Substitutions in a minibinder directed at a Marivita AsnC family regulator

The target was an AsnC family transcriptional regulator from Marivita, possibly a single domain of it. Its site comprised an exposed β-strand edge and a neighboring helix.

Target sequence: MLDPTDLRILRQFQAAPDLPTADLADRAGVTPTTLARRLDKMRAAGVIRAVRSVINWPSLGYTVEVSLRVQLDKTQPRAFDEFLAQARKIPEVIEAQTFLGQVDARLSVIARDMPHYQEVYRDKLLTLPHIADIEALMHVSRVKFDETLPL

Starting minibinder: SRLERELKEMAARAVEEIYRELGAKGVSRSEVEVSFLVEFDEGARAYDVYFGAKLLGEKPSKAQLEAAVDYQAIFYNTMKRHVDRFRAAR

The two are predicted to dock like this:
């Protein structure tokens, strides 16, 4: 159960997870000791699942980004665990999540170009266990939201 | 927002062109669903545009799942061209 102090901490942590502990604590209105203890409890409870960097993959030559939405054959008792364990071994898979619903898993995949993605898809992604269906959403653009008008 | 509406309209036009390209290659609308997603990223203050294709029908075979990536490769340049024109016109 999260209290209001936990929520203040989460909001500040989400906004700037790389701030020094003292600065983050000050923004959340707590002592650094309280901040550390509450964050540790939230990590142990699974409220904070991960902190990760956002890498500019195109700047490193990865021009293709795909979000795979996967349905699994849930008649297999360990379908989620086995799928995830294998998916996490694929270097081109930079993120993997599971869900309860029509979409069972989402994989974030990067590749140098379309031929590389096709190779990864056929050789590494389709060989993952328990796949029943896949929908691939290809990222083609990011368009910044303008905050100012011309004047 | 107006930007979101314009992106969705551009994406819809791209999807219609993709369907025409697939049709010219013998793939009917009844065989594949081509779709788009426009999603706002609050942290980046930006819209992300995605395009997708999904085989229609009941449970696909492995061969059908393999073929789906070829469809995506075919229309990838069409998707990029529409987005590039949109960005240049802003």
């Amino acid at each position: 159960m999260l209290d209001p102090t936990d929520l203040r901490i989460l909001r500040q942590f989400q906004a700037a997870p790389d701030l020094p502990t003292a600065d983050l604590a000050d923004r959340a209105g707590v002592t650094p000791t309280t901040l550390a203890r509450r964050l540790d409890k939230m990590r142990a409870a699974g409220v904070i699942r991960a902190v990760r960097s956002v890498i500019n993959w195109p700047s490193l030559g990865y021009t293709v980004e795909v979000s795979l939405r996967v349905q699994l054959d849930k008649t297999q008792p360990r379908a989620f665990d086995e799928f995830l364990a294998q998916a996490r071994k694929i270097p081109e898979v930079i993120e993997a999540q599971t869900f309860l619903g029509q979409v069972d898993a989402r994989l974030s995949v990067i590749a140098r170009d379309m031929p590389h993605y096709q190779e990864v898809y056929r050789d590494k992604l389709l060989t993952l266990p328990h796949i029943a269906d896949i929908e691939a959403l290809m990222h083609v653009s990011r368009v910044k939201f303008d905050e100012t008008l011309p004047l | 927002s107006r930007l979101e509406r314009e992106l969705k309209e551009m994406a819809a036009r791209a999807v219609e062109e993709i369907y025409r390209e697939l049709g010219a290659k013998g793939v009917s609308r009844s065989e594949v669903e081509v779709s788009f997603l426009v999603e706002f990223d609050e942290g980046a203050r930006a819209y992300d545009v995605y395009f997708g294709a999904k085989l229609l029908g009941e449970k696909p075979s492995k061969a059908q799942l393999e073929a789906a990536v070829d469809y995506q490769a075919i229309f990838y340049n069409t998707m990029k061209r529409h987005v590039d024109r949109f960005r240049a016109a802003r």

The binder's second strand paired with the target between Met138 and Phe145, while its second helix lay against the target helix spanning Met114 to Arg122. Residues numbered above 90 are the target's, and the rest are the binder's unless specified. All structures and binding outcomes were computed, and none was tested experimentally. Each candidate was built from, and compared with, the best design so far, termed the template.

(1) The p.Arg45Trp/p.Asp70Gln candidate was a poorer predicted binder. Trp45, on the second strand, kept the backbone hydrogen bond to target Phe145 and added packing there. On the second helix, neutral Gln70 gave up the aspartate's salt bridge to Arg122 and hydrogen bond to Gln118, losses that may have outweighed the added contact.

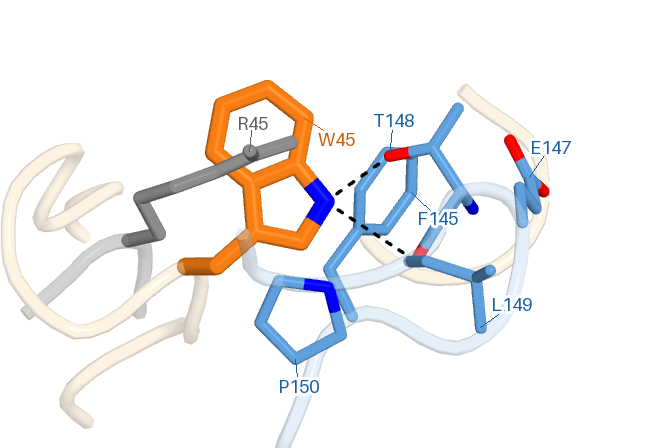
The p.Arg45Trp substitution near target Phe145 and Pro150, with the old side chain gray, the new one orange and target residues blue. These views use one predicted model apiece and draw its polar contacts as dashes; only those that persist from model to model count as bonds in the text.

(2) Predicted binding was unchanged by p.Leu37Met/p.Ala46Glu/p.Asp48Tyr. Tyr48 lost the aspartate's contacts with target His139 and its salt bridge to Arg122's distant counterpart on the strand, Arg142, although it hydrogen-bonded to the latter. Nearby Glu46 formed its own salt bridge to Arg142, possibly compensating. Position 37 made no lasting contact with either side chain.

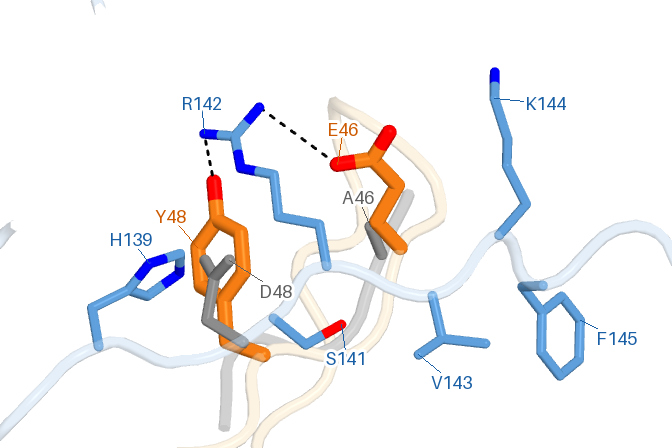
The p.Ala46Glu/p.Asp48Tyr substitutions with target His139, Arg142 and Lys144.

(3) With p.Phe51Ser/p.Ala73Leu/p.Arg87Met, predicted affinity stayed about level. Ser51 preserved backbone pairing with target Met138 but lost the ring's contact with Val140. On the second helix, Leu73 settled against Met114 and Met87 against Val143, so hydrophobic contact appeared to have been redistributed.

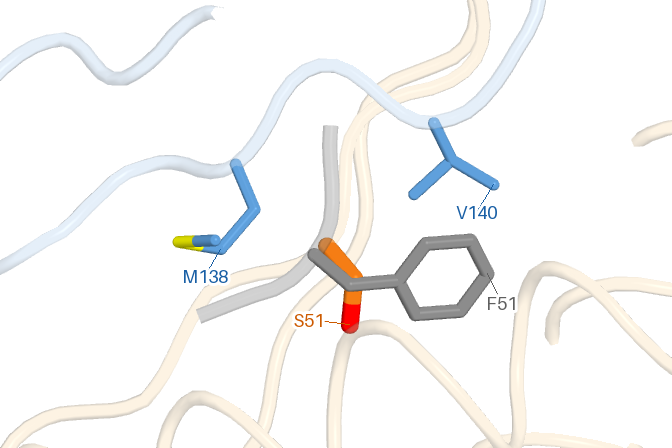
The p.Phe51Ser substitution beside target Met138 and Val140.

(4) The p.Val49Ser/p.Gly52Phe/p.Lys80Leu combination was predicted to impair binding. Ser49 retained its backbone bonds and Phe52 reached target Leu137, but position 80 left Val140, and the first helix's Leu3 and Leu7 lost their hold on the Val143 and Phe145 patch. Serine favors strands less than valine does and may have loosened this region.

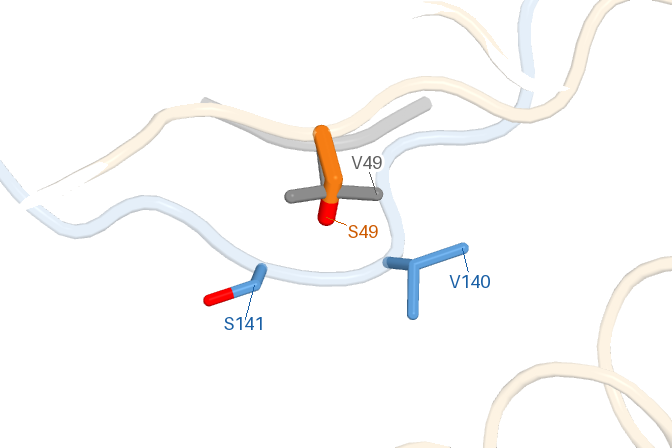
The p.Val49Ser substitution opposite target Val140 and Ser141.

(5) Predicted affinity decreased with p.Gly52Asp/p.Leu65Val/p.Glu66Asp. Asp52 placed a negative charge on the second strand close to target Glu135, a likely source of repulsion. On the second helix, Val65 lacked the backbone hydrogen bond to Tyr121 seen with leucine, although Asp66 gained a salt bridge to Arg122.

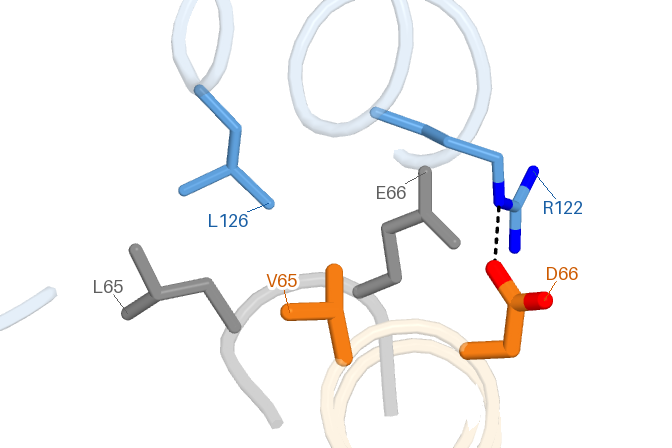
The p.Leu65Val/p.Glu66Asp substitutions near target Arg122 and Leu126, with the old binder overlaid on the new pose.

(6) The p.Ala44Gln/p.Lys80Ile candidate was a comparable predicted binder. Gln44 extended from a loop onto target Arg142, which alanine had only grazed, and Ile80 met Val140 as lysine had. Elsewhere, Phe51 lost contact with Val140. The starting design remained the template.

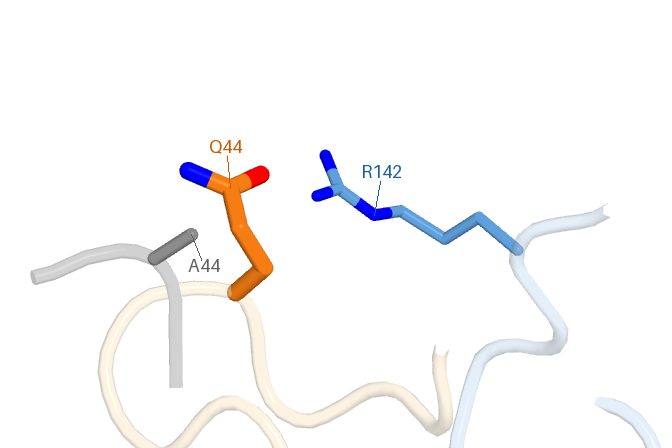
The p.Ala44Gln substitution next to target Arg142.

(7) Predicted binding was improved by p.Arg45Lys/p.Glu66Asp/p.Val83Lys, which became the template. Whereas Glu66 had rested only on target Leu126, the shorter Asp66 also engaged Arg122 through a salt bridge and a backbone hydrogen bond. Lys45 kept the pairing with Phe145, and Lys83 stayed on Val140 but left Ser141. The first strand also joined the interface: Ser35 bonded to Glu135, Leu37 met Leu137, and Glu39 paired with Arg106. No single substitution could be credited.

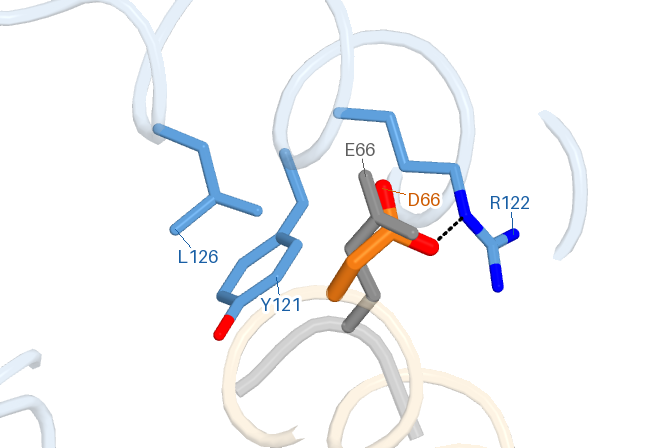
The p.Glu66Asp substitution with target Tyr121, Arg122 and Leu126.

(8) The p.Asp66Glu/p.Arg87Glu candidate was a much poorer predicted binder. Glu66 kept target Leu126 but released Arg122, and the new first-strand contacts disappeared. Glu87 reversed a charge near the end of the second helix while only skimming the target. The cost could not be divided between the substitutions.

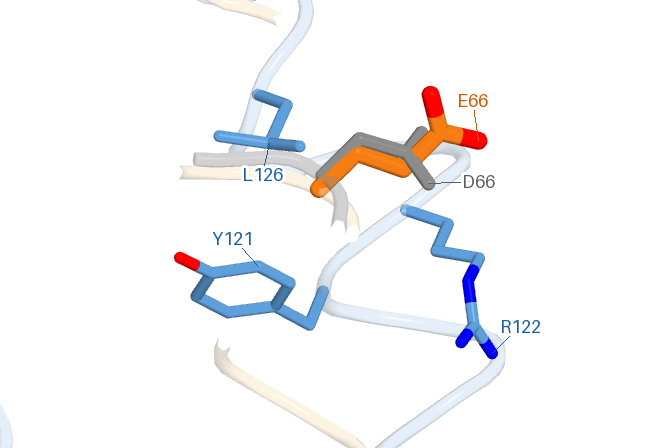
The p.Asp66Glu substitution with target Tyr121, Arg122 and Leu126.

(9) Predicted binding was reduced by p.Lys45Arg/p.Phe51Val. Both strand positions retained their backbone bonds, Val51 still touched target Val140, and Arg45 added packing against Phe145. Gln72 lost contact with Met138, but the contacts otherwise offered little explanation.

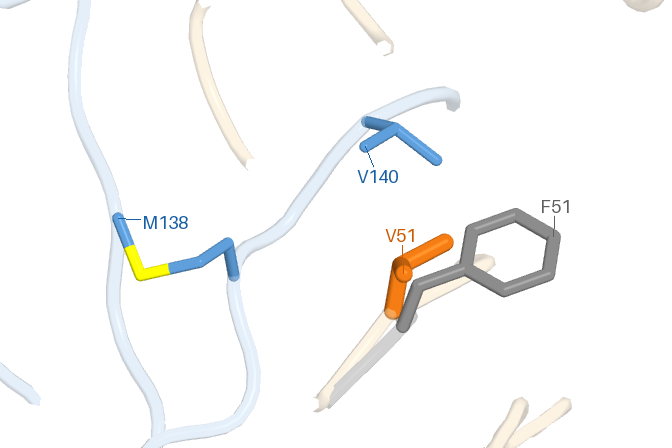
The p.Phe51Val substitution beside target Met138 and Val140.

(10) With p.Glu39Ile/p.Leu65Ile/p.Gln72Ala, predicted affinity decreased sharply. Ile39 could not form the salt bridge to target Arg106, Ile65 lost the backbone bond to Tyr121, and Ala72 lacked the amide that had bonded to Tyr117. Asp66 also lost its backbone bond to Arg122. The combined removal of polar contacts was a plausible cause, perhaps compounded by placing β-branched isoleucine in a helix.

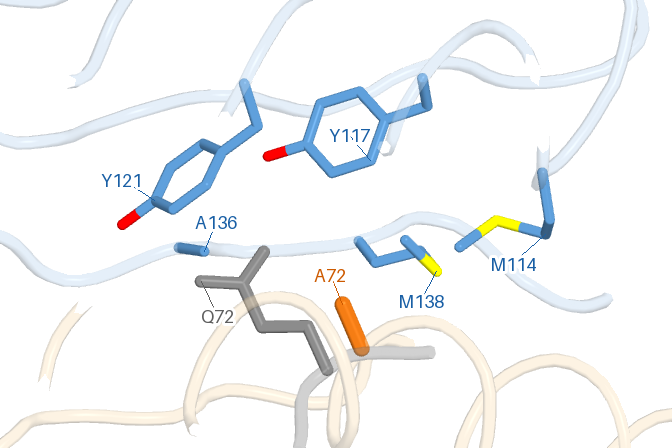
The p.Gln72Ala substitution among target Tyr117, Ala136 and Met138.

(11) The p.Ala53Leu/p.Lys62Arg/p.Asp66Glu substitutions left predicted binding essentially unchanged. As in candidate 8, Glu66 released target Arg122 and the first-strand contacts were lost. Arg62 kept lysine's bond to the Leu126 backbone, while Leu53 extended strand pairing to Ala136, which may have offset the losses.

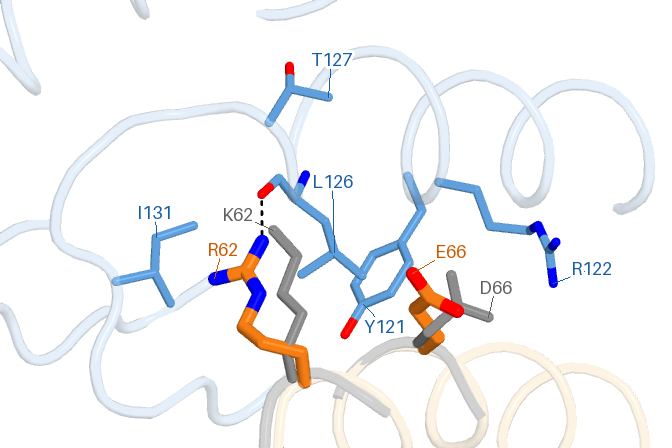
The p.Lys62Arg/p.Asp66Glu substitutions near target Arg122, Leu126 and Ile131.

(12) The p.Glu39Val/p.Asp48Tyr/p.Tyr76His set was predicted to impair binding. Val39 lost the salt bridge to target Arg106, and neither Tyr48 nor Asp41 formed one with Arg142. Unlike candidate 2, this design supplied no replacement acid. The smaller His76 remained against Met114 and Met138 but no longer reached target Val64 or the backbone of target Thr63.

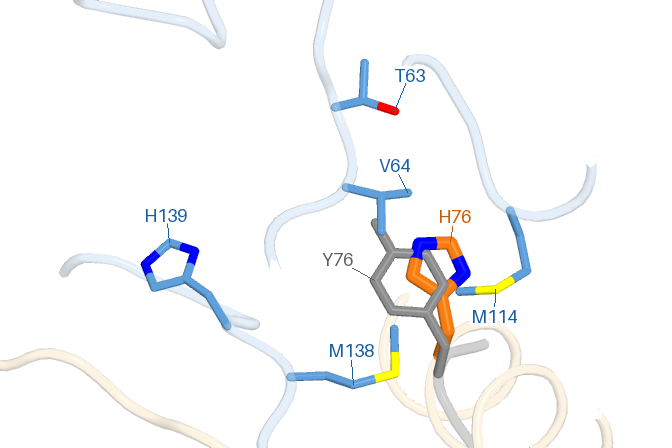
The p.Tyr76His substitution among target Thr63, Val64, Met114 and Met138.

(13) A poorer predicted binder resulted from p.Leu37Glu/p.Pro60Val. Glu37 stayed against target Leu137 and gained a salt bridge to target Arg69, while Val60 kept the loop's contact with Asp133. However, Lys54 disengaged from Asp133 and Glu135, and Ser35 lost its bond to Glu135. Removing the rigid proline may have unsettled this end of the sheet.

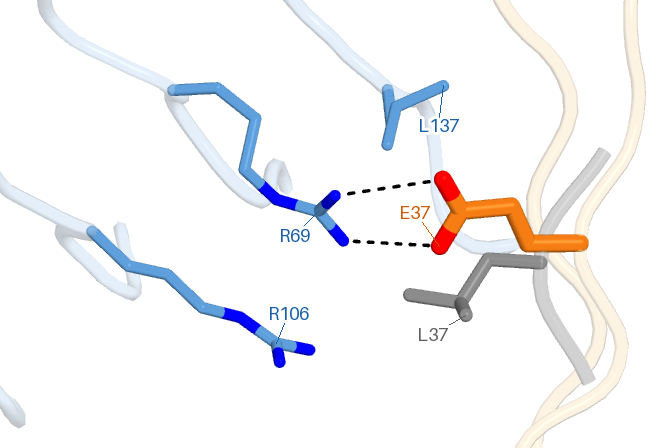
The p.Leu37Glu substitution with target Arg69, Arg106 and Leu137.

(14) Predicted affinity decreased with p.Phe51Val/p.Arg87Glu. Val51 preserved the contacts of phenylalanine, and Glu87 gained a hydrogen bond to target Ser141. As in candidate 9, Gln72 separated from Met138, a recurring loss that may have contributed.

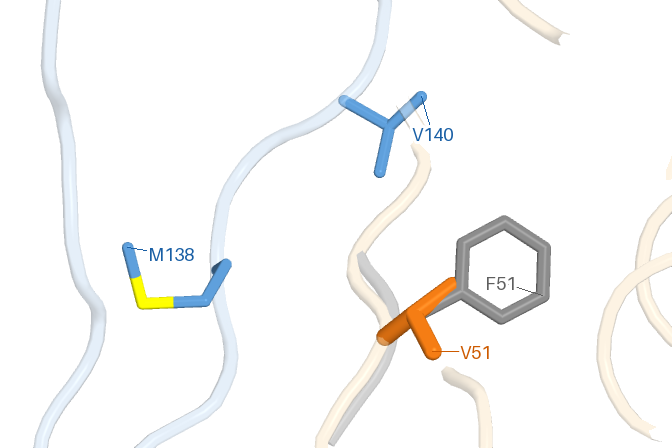
The p.Phe51Val substitution with target Met138 and Val140.

(15) The p.Phe51Val/p.Asp66Glu candidate was a better predicted binder and became the template. Compact, strand-favoring Val51 lay against both target Met138 and Val140, while Glu66 touched Arg122 and Leu126 without the aspartate's polar bonds. The first-strand contacts were lost, but Ala53 paired with Ala136, Leu65 reached Ile134 and Tyr76 reached Val140. Both substitutions had appeared in poorer candidates, suggesting that this closer fit depended on their combination.

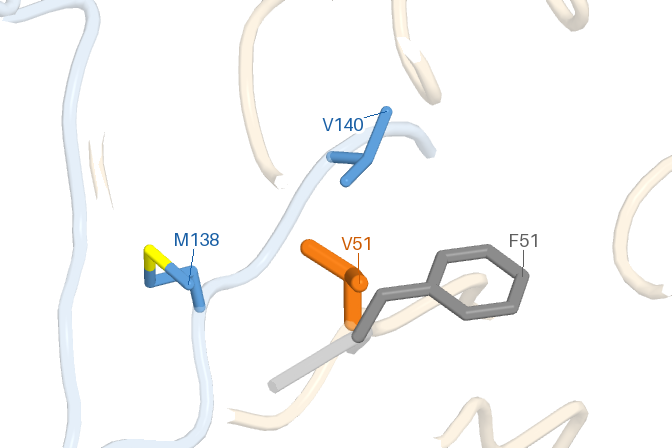
The p.Phe51Val substitution facing target Met138 and Val140.

(16) Predicted binding was unchanged by p.Lys45Arg/p.Lys83Val/p.Arg87Glu. Arg45 maintained backbone pairing with target Phe145. Val83 touched Ser141 without lysine's hydrogen bond, but Glu87 leaned on Val143, Lys80 met Val140, and Arg90 bonded to the Lys144 backbone. These changes along the helix appeared to balance.

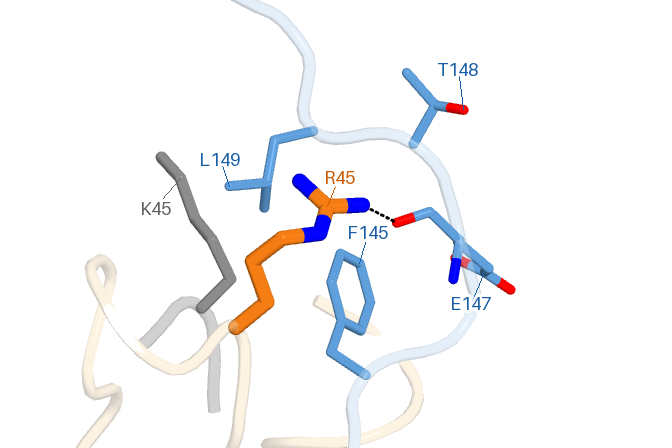
The p.Lys45Arg substitution near target Phe145 and Glu147.

(17) With p.Asp48Thr/p.Lys59Leu/p.Arg87Ile, predicted binding was reduced. Thr48 remained against target His139 but lost both the hydrogen bond to it and the salt bridge to Arg142. Ala46 also left Arg142, and Gln72 lost packing against Tyr117. Ile87's contact with Val143 and the glancing approach of loop residue Leu59 apparently did not compensate.

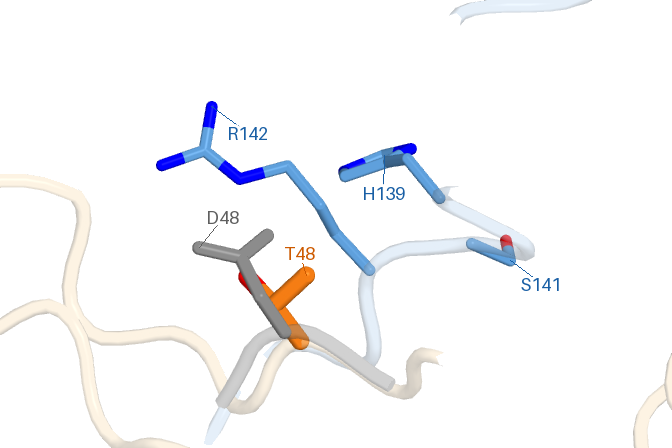
The p.Asp48Thr substitution with target His139, Ser141 and Arg142.

(18) The p.Lys83Val/p.Arg87Glu candidate roughly matched the template in predicted affinity. As in candidate 16, the hydrogen bond to target Ser141 was exchanged for contacts with Val140, Val143 and Lys144. These candidates differed only at position 45, suggesting that lysine and arginine were interchangeable there in this setting.

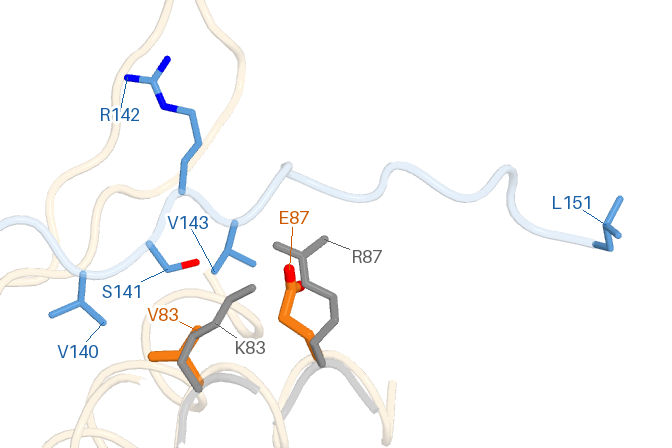
The p.Lys83Val/p.Arg87Glu substitutions beside target Val140, Ser141 and Val143.

Candidate 15 was the best design overall and a far better predicted binder than the start, with a confidently modelled interface. Because position 66 had returned to glutamate, its net substitutions were p.Arg45Lys/p.Phe51Val/p.Val83Lys.

Final minibinder: SRLERELKEMAARAVEEIYRELGAKGVSRSEVEVSFLVEFDEGAKAYDVYVGAKLLGEKPSKAQLEAAVDYQAIFYNTMKRHKDRFRAAR

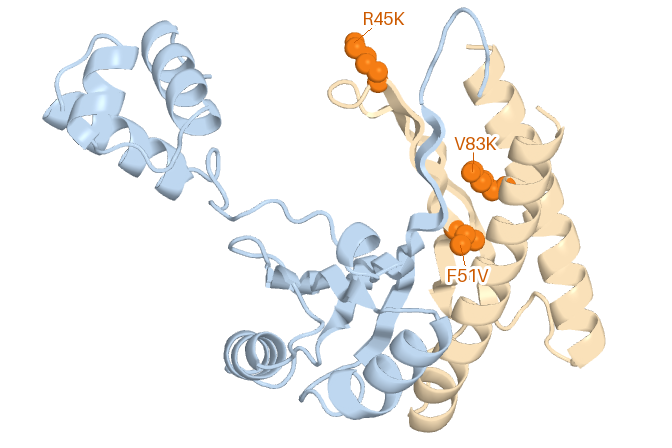
The final complex, with the target pale blue, the binder pale orange and side chains differing from the start shown as orange spheres.

The predictions favored a binder strand paired with the target from Ala136 to Phe145 through the backbones of positions 45, 47, 49, 51 and 53. Hydrophobic side chains flanked this pairing: Leu3, Leu7, Phe40 and Tyr47 covered the Val143 and Phe145 patch, while Val51, Tyr76 and Met79 covered the Met138 and Val140 patch. Valine at 51 was favored only alongside glutamate at 66. Acidic side chains suited the target's arginines, with Asp41 and Asp48 facing Arg142 and Asp70 facing Arg122. Against the target helix, the preferred designs retained leucine at 65, valine at 69 and a hydrogen-bonding glutamine at 72. Position 45 accepted lysine or arginine in the final setting, and position 83 accepted valine when accompanied by Glu87.

The predictions disfavored candidates that placed an acid at 52 beside target Glu135, removed the acids at 48 or 70 without replacement, or combined Glu87 with Lys83. Candidates with serine at 49, a β-branched residue at 65, a shortened side chain at 72 or 76, or valine in place of Pro60 also fared poorly. Because substitutions were made in groups, these preferences were inferences about combinations, and an added contact did not by itself ensure better predicted binding.